User: The target is the bacterial DNA protection during starvation protein.

Target sequence: MEINTGMSSEQRATVGGGLAKLLADTYVLYLKTQNFHWNITGPEFFSLHKLTEMQYEEMAVGIDEIAERIRALGFYVEGSMEAFLNLSSVTEDHKVYPKHDLIHHLVEAHEVVIKDGRILSSLAEKENDPATVDLMGRRLGFHEKAAWMLRESL

Starting minibinder: GEEAREKMRKEVLKLAKKEIKKFEEAVENSDEDDEIIKDAAKWTLKFLKVQLKGTKNDPDQLANLLANFFEIKYVPQ

Predicted complex (target, then binder):
Amino acid sequence: MEINTGMSSEQRATVGGGLAKLLADTYVLYLKTQNFHWNITGPEFFSLHKLTEMQYEEMAVGIDEIAERIRALGFYVEGSMEAFLNLSSVTEDHKVYPKHDLIHHLVEAHEVVIKDGRILSSLAEKENDPATVDLMGRRLGFHEKAAWMLRESL
Amino acid sequence: GEEAREKMRKEVLKLAKKEIKKFEEAVENSDEDDEIIKDAAKWTLKFLKVQLKGTKNDPDQLANLLANFFEIKYVPQ
């Protein structure tokens, strides 16, 4: 069925490409956050366990919103871990690190998502997509707050 | 039939690969200076490659890819 929403197919593909990038970034960060949540120990256990639980649960909602926006623009969503890792600029932790370093890695990962989200917000504005601009505003707000709260835990 | 759908799939796949290759070459040969536009082009190229991989076994989805991105209506021969 043809889409007739006032965006050209080229405009929808440009925004779709940015959404796919952000989906991959956010999904890798979601797993990094959940992995930290599973493995945190020590005096700050309860606060960090609960903080990161709240963060990955929010990201699950954000991931779904990003993927559904890709669908609404008329495109297939690739939902495989291989595709996410290949596309994402967020990297995994393959080794055991001290808690302090893991928190730094999470902050850095949020900053990757934030930077890609700003780029996508600018693209969506240029491509006449206020719905994606609004979504990016909400995603940026969440990730900037998440990064701040994690930095205060150092 | 099954034979007609497989013929359509192969023809549409060939067209989609051709158009994605044209787009890839345009991105590689671009003299664009704006970093946002350059990032957008690279993300779009990766996105189209993923679209092709995800739809290559379904002739209707492949035809949608041609229409939705390249504005090419597939006409069966």
């Amino acid at each position: 069925m043809e889409i007739n929403t006032g965006m050209s197919s080229e405009q929808r593909a440009t925004v779709g490409g940015g959404l796919a990038k952000l989906l991959a970034d956010t999904y890798v960060l979601y797993l990094k956050t959940q992995n930290f949540h599973w493995n945190i120990t020590g005096p700050e256990f309860f606060s960090l366990h609960k903080l990161t639980e709240m963060q990955y649960e929010e990201m699950a909602v954000g991931i779904d919103e990003i993927a559904e926006r890709i669908r609404a623009l008329g495109f297939y969503v690739e939902g495989s871990m291989e595709a996410f890792l290949n596309l994402s600029s967020v990297t995994e932790d393959h080794k055991v690190y001290p808690k302090h370093d893991l928190i730094h890695h999470l902050v850095e990962a949020h900053e990757v998502v934030i930077k890609d989200g700003r780029i996508l917000s600018s693209l969506a504005e240029k491509e006449n997509d206020p719905a994606t601009v609004d979504l990016m505003g909400r995603r940026l707000g969440f990730h900037e707050k998440a990064a701040w709260m994690l930095r205060e835990s150092l | 039939g099954e034979e007609a759908r497989e013929k359509m799939r192969k023809e549409v796949l060939k067209l989609a690969k051709k158009e994605i290759k044209k787009f890839e070459e345009a991105v590689e040969n671009s003299d664009e200076d704006d970093e946002i536009i350059k990032d957008a082009a690279k993300w779009t190229l990766k996105f189209l490659k993923v679209q092709l991989k995800g739809t290559k076994n379904d002739p209707d989805q492949l035809a949608n890819l041609l229409a939705n991105f390249f504005e090419i209506k597939y006409v069966p021969q």

Reply: Every structure and outcome here is a computed prediction, with no lab measurement behind it.

User: Binder I36, in helix 2, rests against target L123. Is I36Y beneficial, detrimental or neutral?

Reply: Detrimental, by prediction. No reliable binding arrangement emerges, perhaps because tyrosine's ring is too bulky beside L123. The starting design stays.

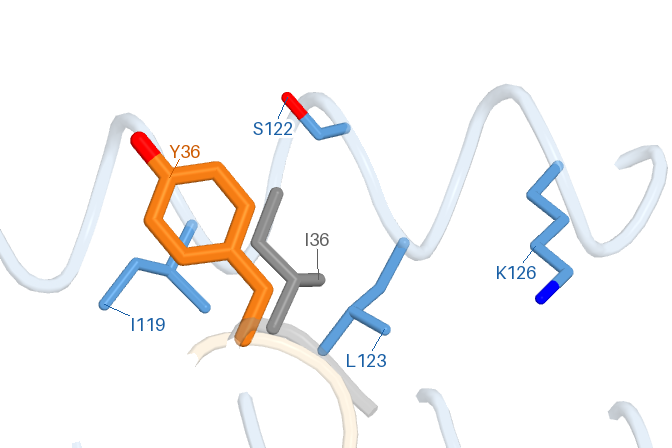
I36Y with target I119, S122, L123 and K126, showing the old side chain in gray, the new in orange and target residues in blue. Only one of the repeated predictions is pictured each time, with dashes for its possible hydrogen bonds; the text follows the consensus of the predictions, so the two can differ.

User: Binder A40, K46 and F69 touch target L123, L87 and A13 respectively, and binder E71 hydrogen-bonds to target S9. Would A40Y+K46E+F69S+E71Q make the binder better?

Reply: Probably not; it looks worse and is dropped. Its placement is uncertain. Tyrosine may crowd target L123, but any of the edits could be responsible.

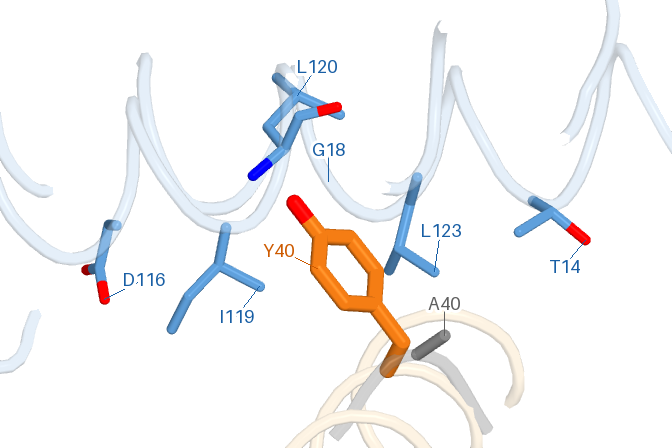
A40Y with target I119, L120 and L123.

User: Binder I37 only grazes target K126. Does I37L affect binding?

Reply: Not in the prediction. Leucine grazes K126 too, as expected for a similar side chain at the interface's edge. I37 stays.

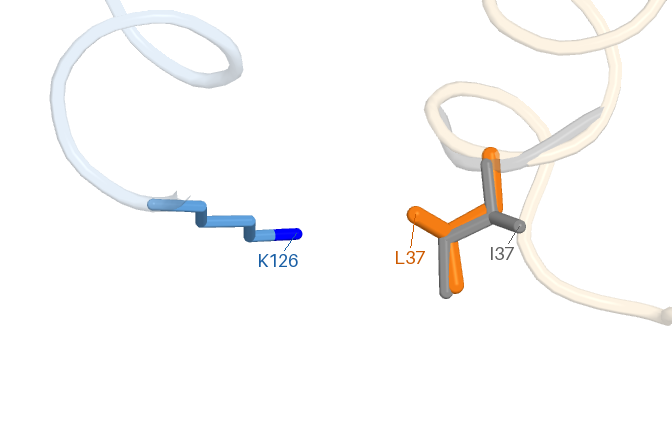
I37L beside target K126.

User: Binder W43 lies across target G18, K21, D116, I119 and L123, while binder F69 meets target A13. Does W43E+F69V help or harm?

Reply: Neither, really; predicted binding is about the same, and the pair is not kept. Glutamate only brushes target G17, K21 and L87. Valine contacts target F75 and makes a backbone hydrogen bond with target S9, while binder N68 shifts its backbone bond from S9 to target R12. These changes may offset the lost ring.

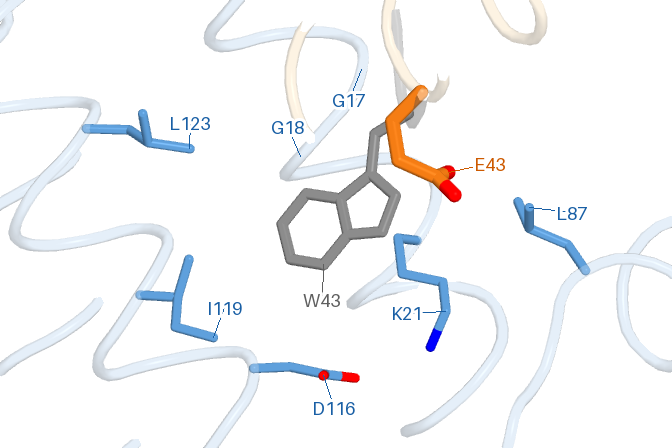
W43E with target G17, K21, L87 and I119.

User: Binder G54 hardly reaches target Y76. How does G54Q stack up against the best design so far?

Reply: Roughly level in the prediction, so glycine stays. Glutamine lies against target Y76 and E78 and hydrogen-bonds to both, but those bonds may merely replace bonds to water.

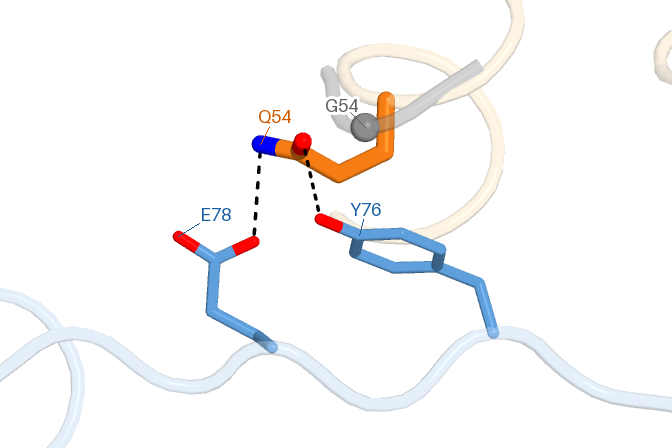
G54Q with target Y76 and E78.

User: Binder F47 nestles among target G16, G17, A20, I70 and F75. Binder I37, F69 and E71 lie by target K126, A13 and S9. Is I37V+F47Y+F69L+E71D a stronger binder or a weaker one?

Reply: A weaker one, by prediction, with no dependable placement, so it is set aside. Tyrosine's hydroxyl may suit that largely nonpolar pocket poorly, though its effect is not isolated.

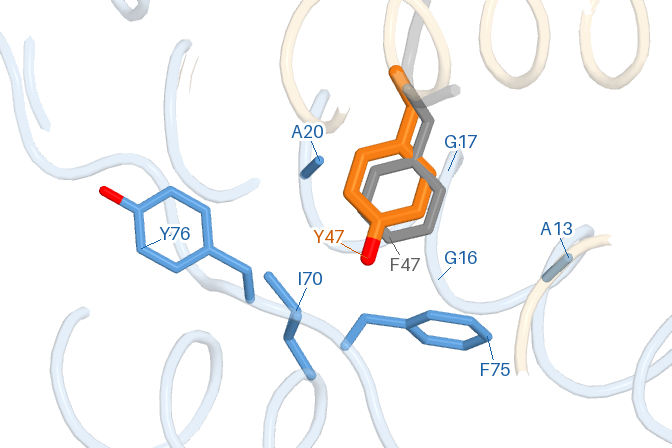
F47Y among target G16, G17, A20, I70 and F75.

User: Binder D39, in helix 2, skims target I119. Choose one label for D39L: beneficial, detrimental or neutral.

Reply: Beneficial, as modelled. Leucine settles against I119, plausibly because a hydrocarbon side chain suits isoleucine better than a charged carboxylate does. D39L is carried forward.

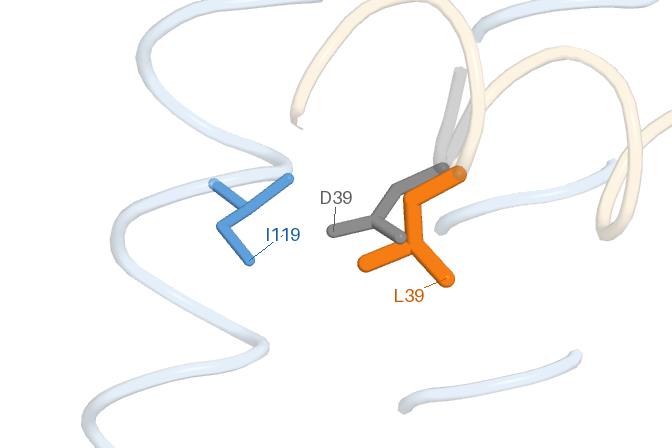
D39L beside target I119.

User: Binder W43 covers the patch around target I119, binder Q51 and G54 adjoin target Y76, and binder N68 has a backbone hydrogen bond with target S9. Would W43H+Q51Y+G54V+N68Q improve things?

Reply: Probably not; it looks far worse and is discarded. The complex is too uncertain to assign contacts. Shrinking the tryptophan while adding bulk near target Y76 could spoil the fit.

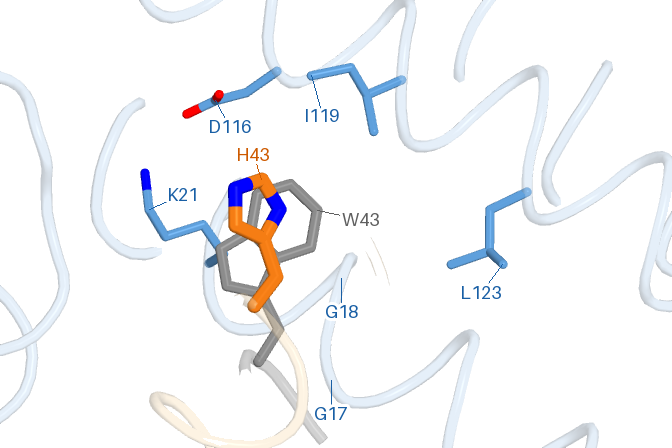
W43H with target G18, K21, D116, I119 and L123.

User: Binder W43 and F47 cover neighboring patches around target G18 and A20, and binder F70 and E71 sit by target S9. Does W43I+F47Q+F70S+E71Q affect binding?

Reply: It seems to: predicted binding weakens sharply, and the edits are dropped. No convincing arrangement remains, possibly because helix 2 loses both of those rings at once.

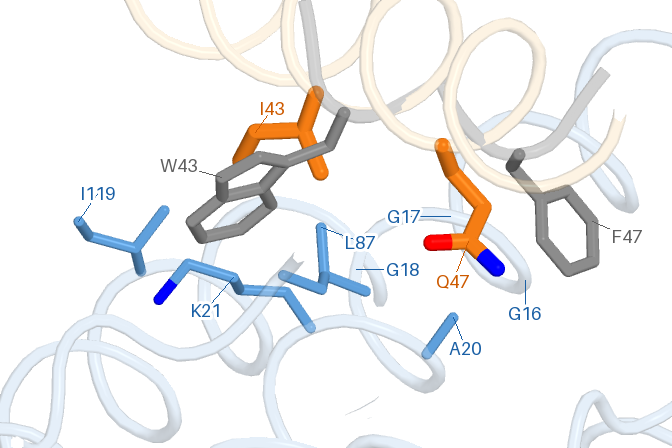
F47Q+W43I with target G17, G18, A20, K21 and I119.

User: What about F47N+F69Y+F70N+E71H, which replaces the ring beside target A20 and the binder stretch along target S9 and A13? Does it help or harm?

Reply: It is predicted to harm binding greatly and is not kept. With no trustworthy placement, the cause is unclear, though a small, polar asparagine would probably fill F47's pocket poorly.

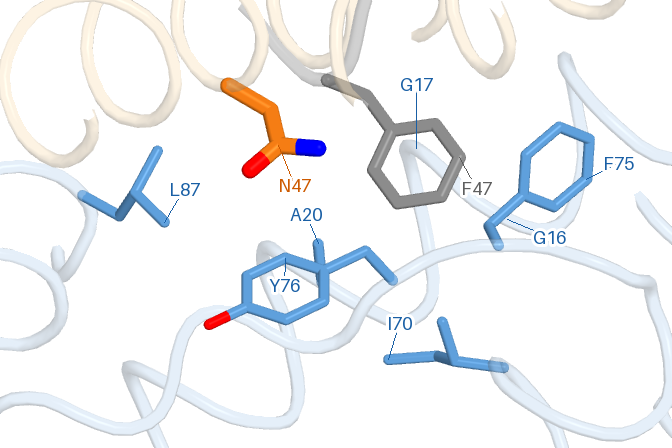
F47N among target G16, G17, A20, I70 and F75.

User: Binder Q51 touches target F75 and Y76 and hydrogen-bonds to Y76's backbone. Binder F69 touches target A13 and has a backbone bond with target S9. How does Q51N+F69A compare?

Reply: Far ahead in the prediction, making it the best design so far. Asparagine preserves glutamine's contacts, and alanine keeps the S9 bond but leaves A13. Binder T55 and L65 now meet target Y76 and F75, and binder N68 trades its S9 bond for one to target G74's backbone. Smaller side chains may let the helices settle closer, but neither edit can take sole credit.

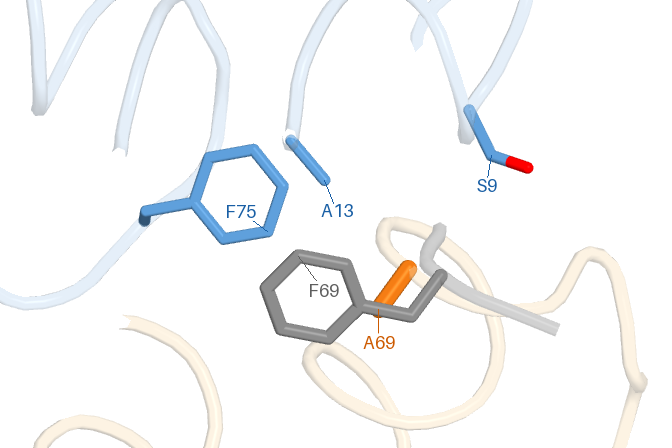
F69A with target S9, A13 and F75.

User: Binder K46 and T55 contact target L87 and Y76, while binder G54 and A67 graze target Y76 and S9. Is K46S+G54L+T55F+A67Q stronger or weaker?

Reply: Much weaker, as modelled, so it is dropped. Serine nearly loses target L87, leucine and phenylalanine both press on target Y76, and glutamine hydrogen-bonds to target E2. Binder A69 loses its bond with target S9. The losses, or crowding at Y76, may outweigh the new contacts.

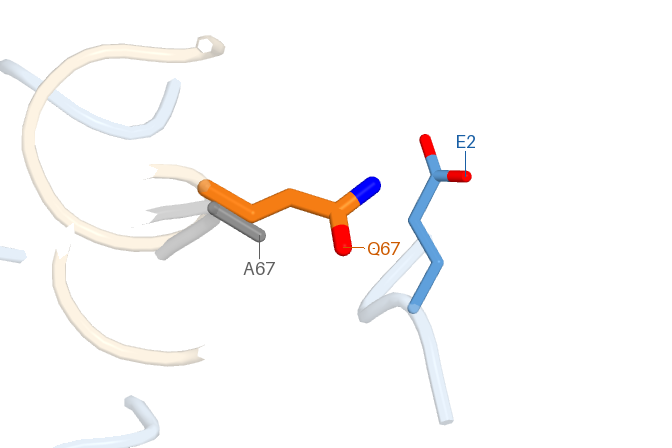
A67Q beside target E2.

User: Binder T44, in helix 2, rests on target A13. Is T44Q beneficial, detrimental or neutral?

Reply: Neutral, by prediction, so threonine stays. Glutamine keeps A13 and hydrogen-bonds to target T14, but binder N51 and L65 slip off target F75. The gains and losses may cancel.

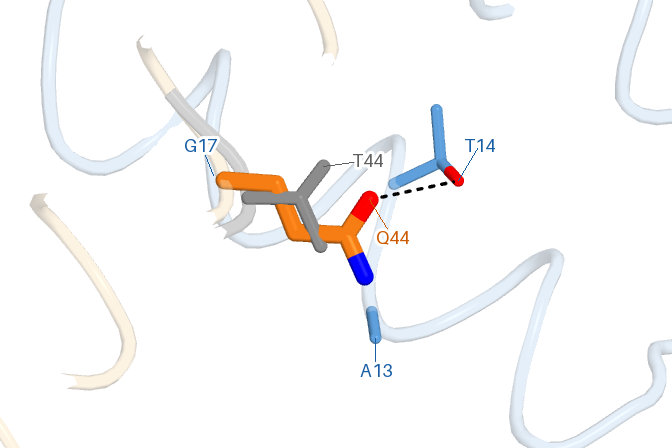
T44Q with target A13, T14 and G17.

User: Binder A40 touches target L123, binder N51 meets target F75 and Y76, and binder A67 and K73 just brush target S9 and E2. Would A40G+N51Q+A67L+K73R make the binder better?

Reply: Probably, yes, and it becomes the best design so far. Arginine forms a salt bridge with target E2, leucine leans on the same residue, and glutamine keeps asparagine's contacts. Glycine almost lets go of target L123, perhaps making room for binder I36 and I37, which now sit against target S122 and K126. The individual contributions cannot be separated.

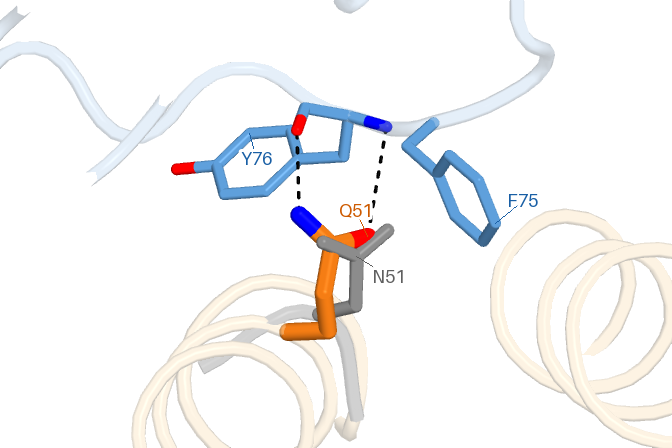
N51Q with target F75 and Y76.

User: Binder T44 sits on target A13, and binder R73 pairs with target E2. Does T44W+R73K affect binding?

Reply: It seems to: computed binding weakens greatly, so neither edit is kept. Tryptophan still touches only A13, and lysine loses the salt bridge despite keeping the charge. That loss or tryptophan's bulk may be responsible, and a new bridge from binder K53 to target E82 does not compensate.

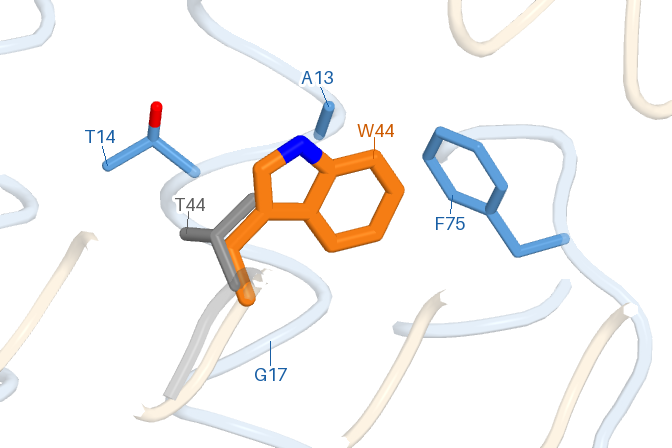
T44W with target A13, T14, G17 and F75.

User: Binder E71, in a loop, touches target S9 and hydrogen-bonds to its backbone. Does E71K help or harm?

Reply: Neither, in the prediction, and E71 stays. Lysine only skims target E2 and S9, suggesting that the hydrogen bond contributes little.

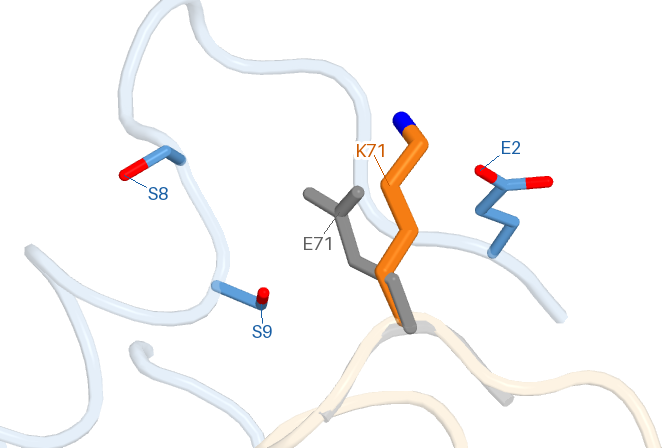
E71K with target E2, S8 and S9.

User: Binder W43 still spans target G18, K21, D116, I119 and L123. How does W43N stack up against the best design so far?

Reply: Behind it on predicted binding, so tryptophan stays. Asparagine retains only K21, and the lost nonpolar coverage is a likely cause. The level result for W43E+F69V suggests that this cost depends on the replacement or on the surrounding design.

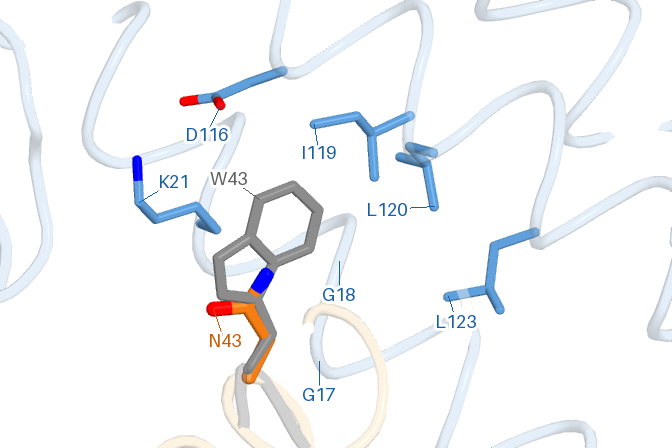
W43N with target G18, K21, D116, I119 and L123.

User: Which design is best overall?

Reply: The one carrying D39L+A40G+A67L+F69A+K73R, with position 51 back at glutamine. It is predicted to bind far better than the start, with a confidently modelled interface.

Final sequence: GEEAREKMRKEVLKLAKKEIKKFEEAVENSDEDDEIIKLGAKWTLKFLKVQLKGTKNDPDQLANLLLNAFEIRYVPQ

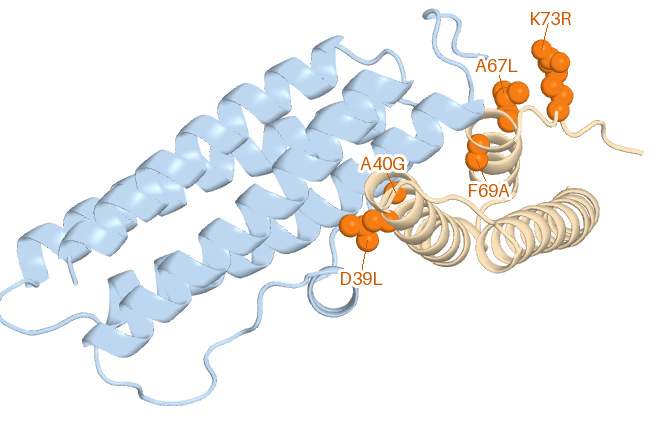
The final complex, with the target pale blue, the binder pale orange and side chains that differ from the start as orange spheres.

User: What does this target want from a binder?

Reply: The predictions favor a nonpolar face on binder helix 2: I36 against target L123, L39 against target I119, a broad W43 ring reaching from target G18 to L123, and F47 in the pocket by target A20, I70 and F75. Single edits support the choices at 36, 39 and 43. Every variant replacing F47 fares worse, though always with other edits present.

Around that core, they favor an amide at binder 51 bonding to target Y76's backbone, and binder N68 bonding to target G74's. Small residues at 40 and 69, and binder L67 and R73 beside target E2, are favored only as parts of combinations.

They argue against tyrosine at 36 and asparagine at 43 and, less certainly, against polar groups at 47 or large rings at 40, 44 and 55. Extra hydrogen bonds from 44 or 54 bring no predicted gain.